The target was phospholipase A2, with this sequence: YQKSHERVFLFVCLFLMGAVEASDNPRAVWQFRKMILCTLPNSDPVKDFNDYGCYCGIGGSGTPVDEVDRCCETHDRCYRTAKKMKECNRILDNPYTELYSYKCSGNKITCSSKNNACEKFICECDRRGAMCFATAQYNDKYKDLNTSKYCK

The starting binder was this nanobody: QVQLQESGGGLVQAGGSLRLSCAASERIFSGYPIGWFRQAPGREREFLAQISIVEGTTYYAESVKDRTTISRDNAKNTVYLEMNNLNADDTGIYFCAASARPLSSNPDRYDYWGQGTQVTVSS

In silico complex, binder last:
């Protein structure tokens, strides 16, 4: 097994068994992963981006190691800004709520004009992140990076 | 069923230019980033350039970026590689390839490959 395959398999098994009670799964990451398929329709966003560099995945610290990692750092920072918005606080605490409406047409992402202030902001965070991933150079050596050692 | 097909190879004089074409199926062209590689006899495949499906963002190998252009023609589902100021070291088989994954210079990341087209640079 590759490490990423084992993580995906374990994640799916935990869902099927109903064992996942953790509230630390970011809900916007779920919708963001779906949005990535608009610009990278044949990618596997969980396999490719869930554990990459210093910032792609849960948490983040240190200096980003490349362009993909900088995409993740910027996206993390965008979400931190959203958490400070009064309109967003409770919405970001629910891991399973769809946060916003968007359209994917010809690999172009359009955030709906009917989104409220919070939804529009988060949708734009995700749109910029998805565009960033589609144009950044991916380096396999940074997949599953030892963040405790290299991300200070 | 052919998914990628290179054309435009052949004999070229040193100092000259080449323009290679990679015709892709509609499915590959619209959903996969496409790159160009080359292989000289007895050597490993060398990354040359790649182009994303989003906004046509390009990346070039440092060794060739000053004389190489990759581009897309959406009407013809075709990716082009243009290279100027050729020399004998440019002789080899040129491949286009498509990746299911983010942009990469690693050939192991490419899932679909054309048959290749021979380019021979003469003095």
């Amino acid at each position: 097994y590759q490490k990423s395959h084992e993580r995906v398999f374990l994640f799916v098994c935990l869902f099927l068994m109903g064992a996942v009670e953790a509230s630390d799964n970011p809900r916007a990451v779920w919708q963001f992963r779906k949005m990535i398929l608009c610009t990278l329709p044949n990618s596997d966003p969980v396999k490719d981006f869930n554990d990459y560099g210093c910032y792609c995945g849960i948490g983040g610290s240190g200096t980003p190691v490349d362009e993909v990692d900088r995409c993740c750092e910027t996206h993390d920072r965008c979400y931190r800004t959203a958490k400070k918005m009064k309109e967003c606080n409770r919405i970001l605490d629910n891991p399973y709520t769809e946060l916003y409406s968007y359209k994917c047409s010809g690999n172009k992402i359009t955030c709906s004009s009917k989104n409220n202030a919070c939804e529009k902001f988060i949708c734009e965070c995700d749109r910029r992140g998805a565009m960033c991933f589609a144009t950044a150079q991916y380096n396999d050596k940074y997949k599953d990076l030892n963040t405790s050692k290299y991300c200070k | 069923q052919v998914q990628l097909q290179e054309s435009g190879g052949g004999l070229v004089q040193a100092g000259g230019s080449l323009r290679l074409s990679c015709a892709a199926s509609e499915r590959i062209f619209s959903g996969y980033p496409i790159g160009w590689f080359r292989q000289a006899p007895g050597r490993e495949r060398e990354f040359l350039a790649q182009i994303s499906i989003v906004e046509g963002t390009t990346y070039y190998a440092e060794s060739v970026k000053d004389r190489t252009t990759i581009s897309r023609d959406n009407a013809k589902n075709t990716v082009y590689l243009e290279m100027n100021n050729l020399n004998a070291d440019d002789t080899g088989i040129y491949f286009c390839a498509a990746s299911a994954r983010p942009l990469s210079s690693n050939p192991d990341r490419y899932d679909y490959w054309g048959q290749g087209t021979q380019v021979t640079v003469s003095s």

Residues are numbered sequentially along each chain, not by an antibody scheme. The site took in the target's stretch from Thr39 to Phe49, another from Met131 to Asp140, and Glu67 and Asn107, and all three of the nanobody's CDR loops reached it. Every structure and outcome here was computed, and none was measured.

## Candidate 1: Ala100Ile and Arg109Glu

We began with two substitutions in CDR3. Ala100 lay against the target's Asn42 and shared a backbone hydrogen bond with Ser43, while Arg109 formed salt bridges to Asp48 and Asp140. Our model suggested that Ala100Ile with Arg109Glu greatly hindered recognition of the target. No reliable pose emerged. A glutamate facing two aspartates probably repelled them, though the isoleucine may have contributed too.

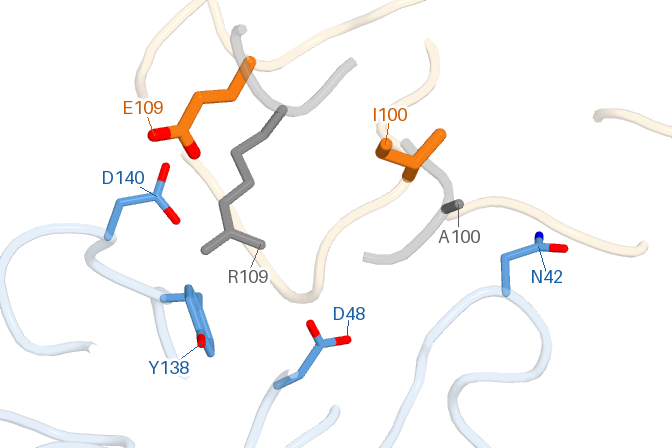
Ala100Ile and Arg109Glu near the target's Asn42, Asp48 and Asp140, with old side chains gray, new ones orange and target residues blue. Throughout, dashed lines are the polar contacts of just the one model drawn; the discussion ignores those that don't recur across predictions.

## Candidate 2: Arg109Met

Besides its salt bridges, Arg109 rested on the target's Tyr138. Binding-wise, the Arg109Met variant was predicted to be impaired. Again the model could not place the binder with confidence. Methionine is long but uncharged, so this acidic patch apparently needed more than length.

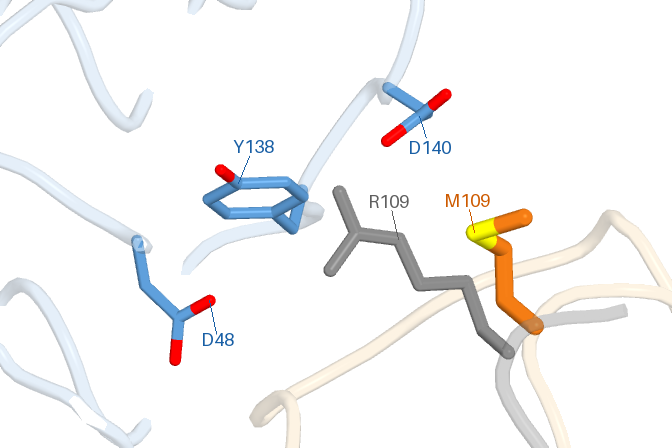
Arg109Met beside the target's Asp48, Tyr138 and Asp140.

## Candidate 3: Tyr59His

In CDR2, Tyr59 hydrogen-bonded to the target's Glu67 and the backbone of Thr135, and leaned on Thr135 and Gln137. For Tyr59His we computed tighter binding, and it became the running best. Histidine kept the backbone bond and the Gln137 contact but let go of Glu67, while the binder's Arg101 gained a salt bridge to Asp48. The smaller ring may have let the binder settle more comfortably.

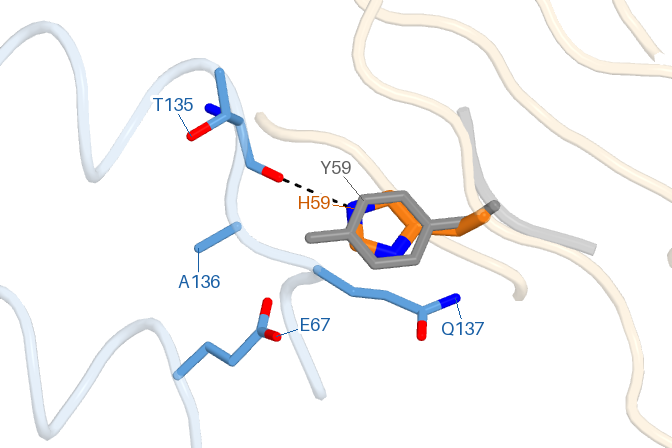
Tyr59His with the target's Glu67, Thr135 and Gln137.

## Candidate 4: Pro102Val

Pro102, in CDR3, nestled against the target's Asp48, Phe49 and Tyr138. The model suggested that Pro102Val enhanced recognition, so we carried it forward. Valine touched the same three residues; nearby, the binder's Arg101 gained contact with Ser43 and Ala100 eased off Asn42. A branched hydrophobic side chain may have fitted the aromatic rings better, or removing proline may have relaxed the loop.

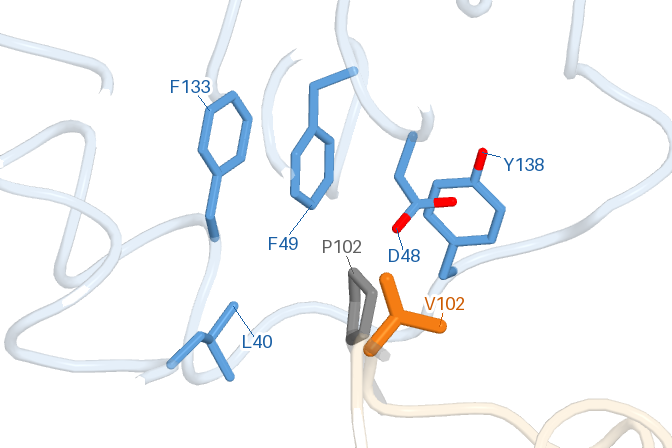
Pro102Val among the target's Asp48, Phe49 and Tyr138.

## Candidate 5: Ile53Gln and Val102Met

Ile53, in CDR2, sat against the target's Pro41 and Asn107, and Val102 against Asp48, Phe49 and Tyr138. With Ile53Gln and Val102Met, predicted binding was impaired. Methionine additionally reached Leu40, but glutamine only grazed the target. Hydrogen bonds shifted too: the binder's Gly31 and His59 lost theirs to Asn42 and Thr135, while Tyr32 and His59 gained bonds to Asn42 and Glu67. Either substitution could have unsettled the fit.

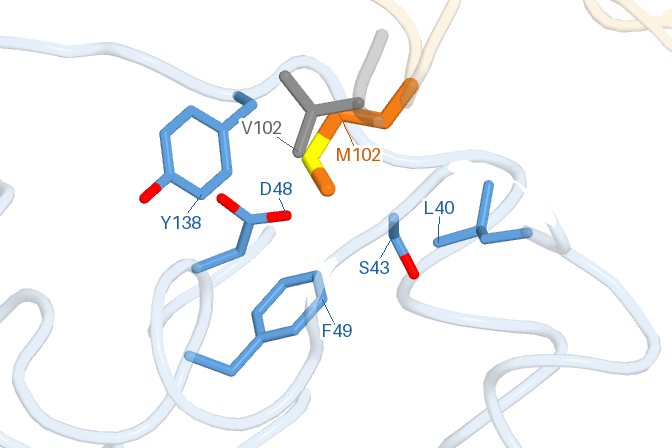
Val102Met with the target's Leu40, Asp48, Phe49 and Tyr138.

## Candidate 6: Arg101Asp

Arg101, in CDR3, touched the target's Ser43 and the like-charged Lys47, and formed a salt bridge with Asp48. The calculation for Arg101Asp gave much weaker binding. There was no dependable pose. Aspartate might have complemented Lys47, but repulsion from Asp48 plausibly mattered more.

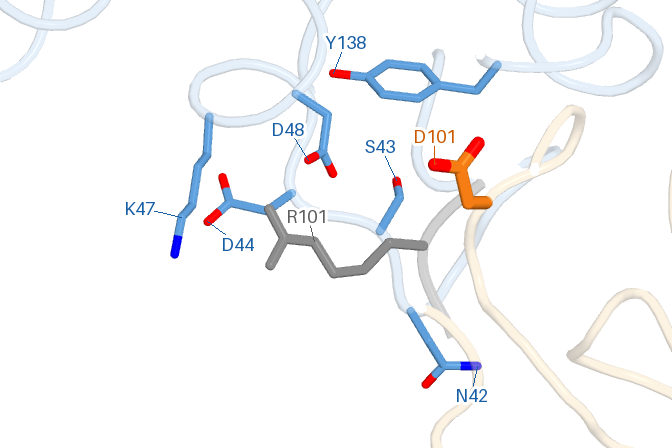
Arg101Asp, laid onto the earlier design's pose, near the target's Ser43, Asp44, Lys47 and Asp48.

## Candidate 7: Ser105Glu

Ser105, in CDR3, only brushed the target's Gln137. Our model suggested that Ser105Glu hindered recognition. Glutamate made no more contact than serine had; elsewhere, the binder's Gln50 gained a hydrogen bond to Gln137 and Val54 slipped off Thr135. These changes offered no clear explanation.

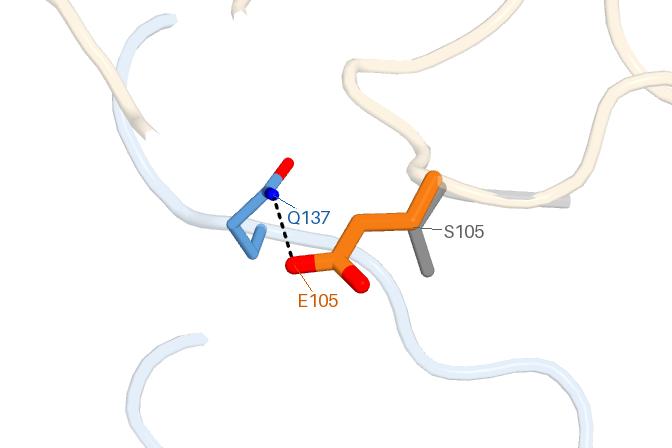
Ser105Glu beside the target's Gln137.

## Candidate 8: Tyr32Ile

In CDR1, Tyr32 lay against the target's Asn42. Binding of the Tyr32Ile variant was predicted to be severely impaired. Isoleucine still touched Asn42, but the binder's neighbouring Gly31 lost its backbone hydrogen bond to that residue. The flat aromatic ring may have held CDR1 in a shape that isoleucine could not support.

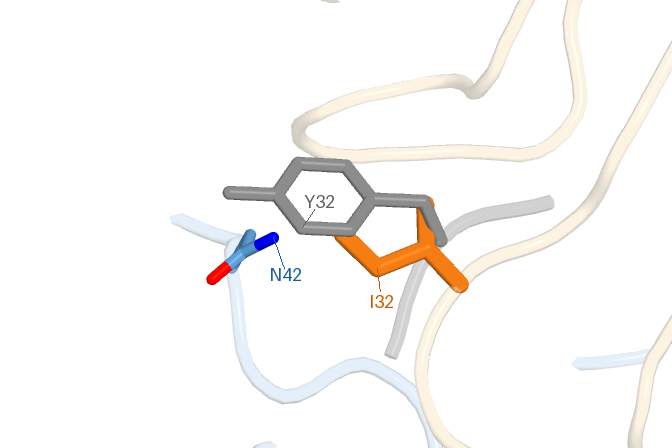
Tyr32Ile against the target's Asn42.

## Candidate 9: Arg101Gly

We returned to Arg101, with its salt bridge to the target's Asp48 and its contacts with Ser43 and Lys47. Computed binding was tighter for Arg101Gly, which became the running best. Glycine hardly touched the target, but the binder's Tyr32 gained a hydrogen bond to Asn42, while Val54 lost contact with Thr135. So the salt bridge was dispensable. Unlike arginine or aspartate, glycine brought no charge to clash with either Lys47 or Asp48, and it may also have freed the backbone.

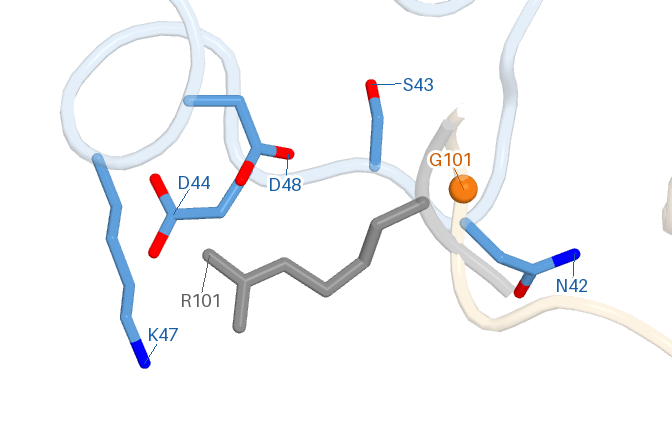
Arg101Gly near the target's Asn42, Ser43, Lys47 and Asp48.

## Candidate 10: Ile53Pro and Arg109Lys

By now Ile53 only skimmed the target's Thr39, Pro41 and Asn107, while Arg109 still bridged Asp48 and Asp140 and rested on Tyr138. The model suggested that Ile53Pro with Arg109Lys strongly hindered recognition. Proline just grazed Asn107, lysine made neither salt bridge, and the binder's Gly31 lost its bond to Asn42. Arginine's broad, forked tip may be needed to span both aspartates, although proline could also have distorted CDR2.

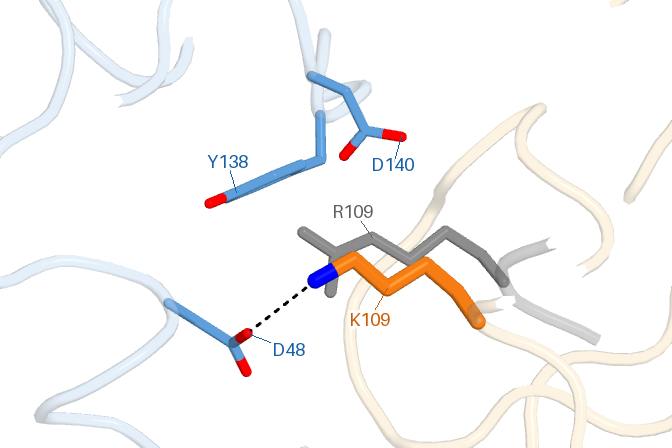
Arg109Lys with the target's Asp48, Tyr138 and Asp140.

## Candidate 11: Ala100Ser

Ala100 now made only glancing contact with the target's Asn42. In the prediction, binding of the Ala100Ser variant was essentially unchanged, and we kept alanine. Serine lightly touched Asn42 and Ser43, and the binder's Arg109 added contact with Asp140. Either small side chain seemed acceptable here.

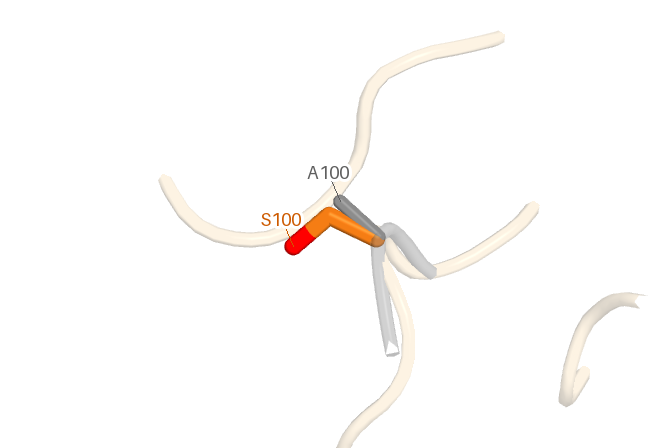
Ala100Ser, with no target residue close enough to be drawn.

## Candidate 12: Gly31Trp and Ser104Tyr

Gly31 hydrogen-bonded through its backbone to the target's Asn42, and Ser104, in CDR3, skirted Tyr138 and Asp140. For Gly31Trp with Ser104Tyr we computed far weaker binding. Yet tryptophan kept the bond and added contact with Pro41, and tyrosine bonded to Asp48 and lay on Tyr138. The binder's Arg109 traded its Tyr138 packing for Asp140. Perhaps the tyrosine crowded that arginine, but we could not separate the two substitutions.

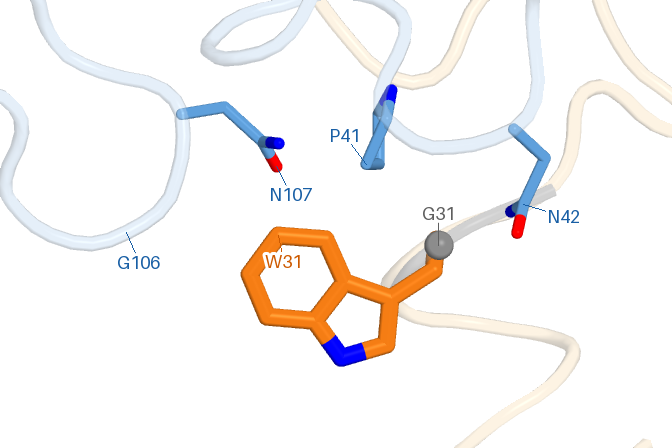
Gly31Trp near the target's Pro41, Asn42 and Asn107.

## Candidate 13: Gly101Ala

Gly101 lay just within reach of the target's Leu40, Asn42 and Ser43. Our model suggested that Gly101Ala hindered recognition. The added methyl group pressed on Ser43, and the binder's Tyr32 lost its hydrogen bond to Asn42. Since alanine is also neutral, glycine's advantage probably involved its size or flexibility as well.

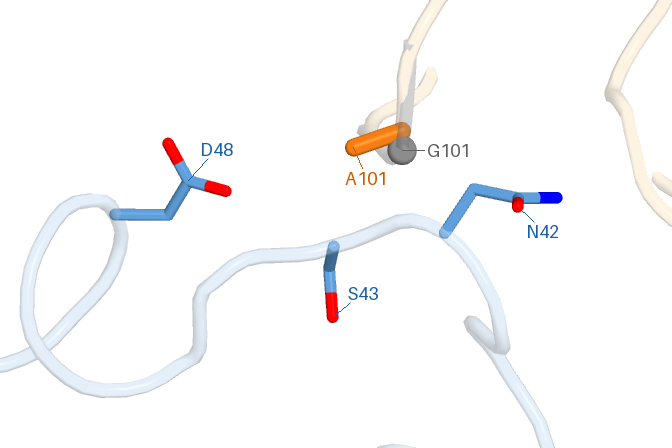
Gly101Ala beside the target's Asn42, Ser43 and Asp48.

## Candidate 14: His59Tyr

His59 hydrogen-bonded to the backbone of the target's Thr135 and touched Ala136 and Gln137. Binding-wise, the His59Tyr reversion was predicted to be impaired. Tyrosine retained only the Gln137 contact. As in candidate 3, the shorter histidine seemed better sized for this stretch of backbone.

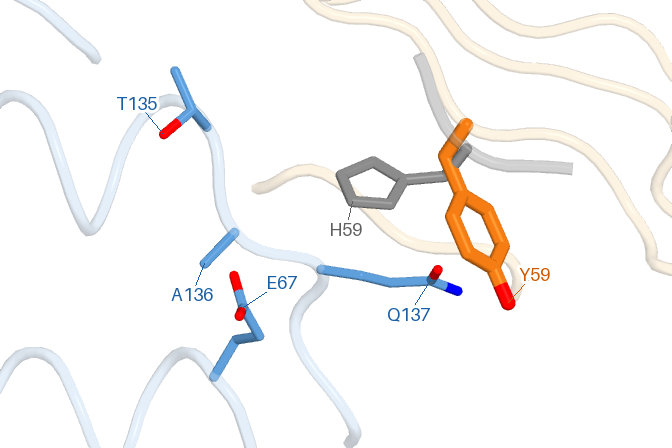
His59Tyr with the target's Thr135, Ala136 and Gln137.

## Candidate 15: Gly56Asp and Tyr110Phe

Neither Gly56 in CDR2 nor Tyr110 in CDR3 made lasting contact with the target. The computation for Gly56Asp with Tyr110Phe gave tighter binding, and the pair joined the running best. The new residues stayed clear of the target too, so contacts did not explain the gain. One or both may have acted on loop shape.

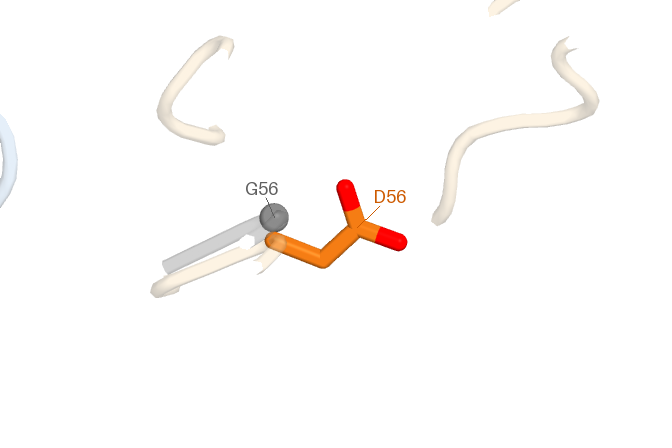
Gly56Asp, with no target residue near enough to be drawn.

## Candidate 16: Ser52Ile

Ser52, in CDR2, lightly touched the target's Ala134 and Thr135. The model suggested that Ser52Ile greatly hindered recognition. No trustworthy pose was found. There was probably too little room for a bulky, branched side chain.

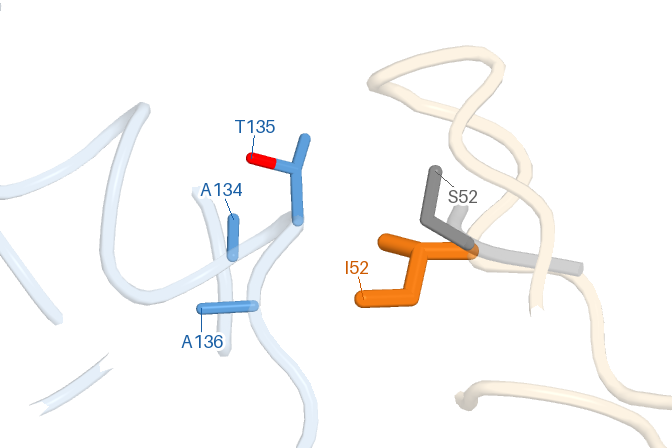
Ser52Ile, laid onto the earlier design's pose, near the target's Ala134, Thr135 and Ala136.

## What the target favored

The best design was candidate 15, carrying Gly56Asp, Tyr59His, Arg101Gly, Pro102Val and Tyr110Phe. It was predicted to bind far better than the start, with a confidently modelled interface.

Its sequence was: QVQLQESGGGLVQAGGSLRLSCAASERIFSGYPIGWFRQAPGREREFLAQISIVEDTTHYAESVKDRTTISRDNAKNTVYLEMNNLNADDTGIYFCAASAGVLSSNPDRFDYWGQGTQVTVSS

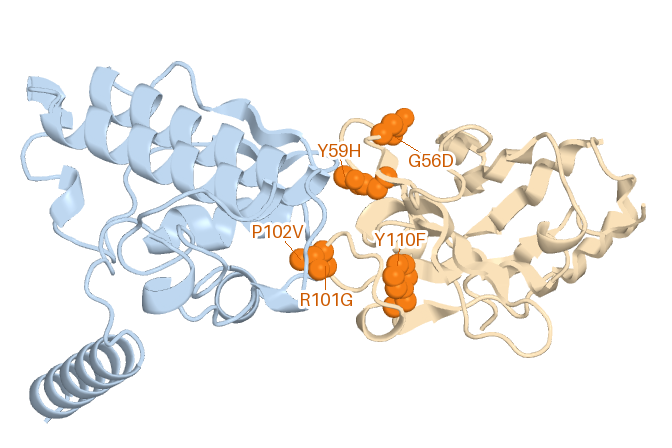
The final complex, with the target pale blue, the binder pale orange and side chains that differ from the start as orange spheres.

The predictions favored arginine at binder position 109, bridging the target's Asp48 and Asp140, with Asn106 also bonding to Asp140. They favored a compact hydrophobic valine at 102 against Phe49 and Tyr138, glycine at 101, histidine at 59 for the Thr135 backbone, and tyrosine at 32, which held Asn42 together with Gly31. The binder's Leu103 kept its backbone bond to Tyr138, and Ile53, Val54, Glu55 and Thr57 covered the target's surface from Thr39 and Pro41 to Met131 and Thr135.

They argued against replacing Arg109 or Tyr32, against acidic residues at 101 or 105, and against bulk at 52. Extra contacts were no guarantee of better predicted binding: this target favored modest side chains that left its key hydrogen bonds and the salt bridges to Arg109 in place.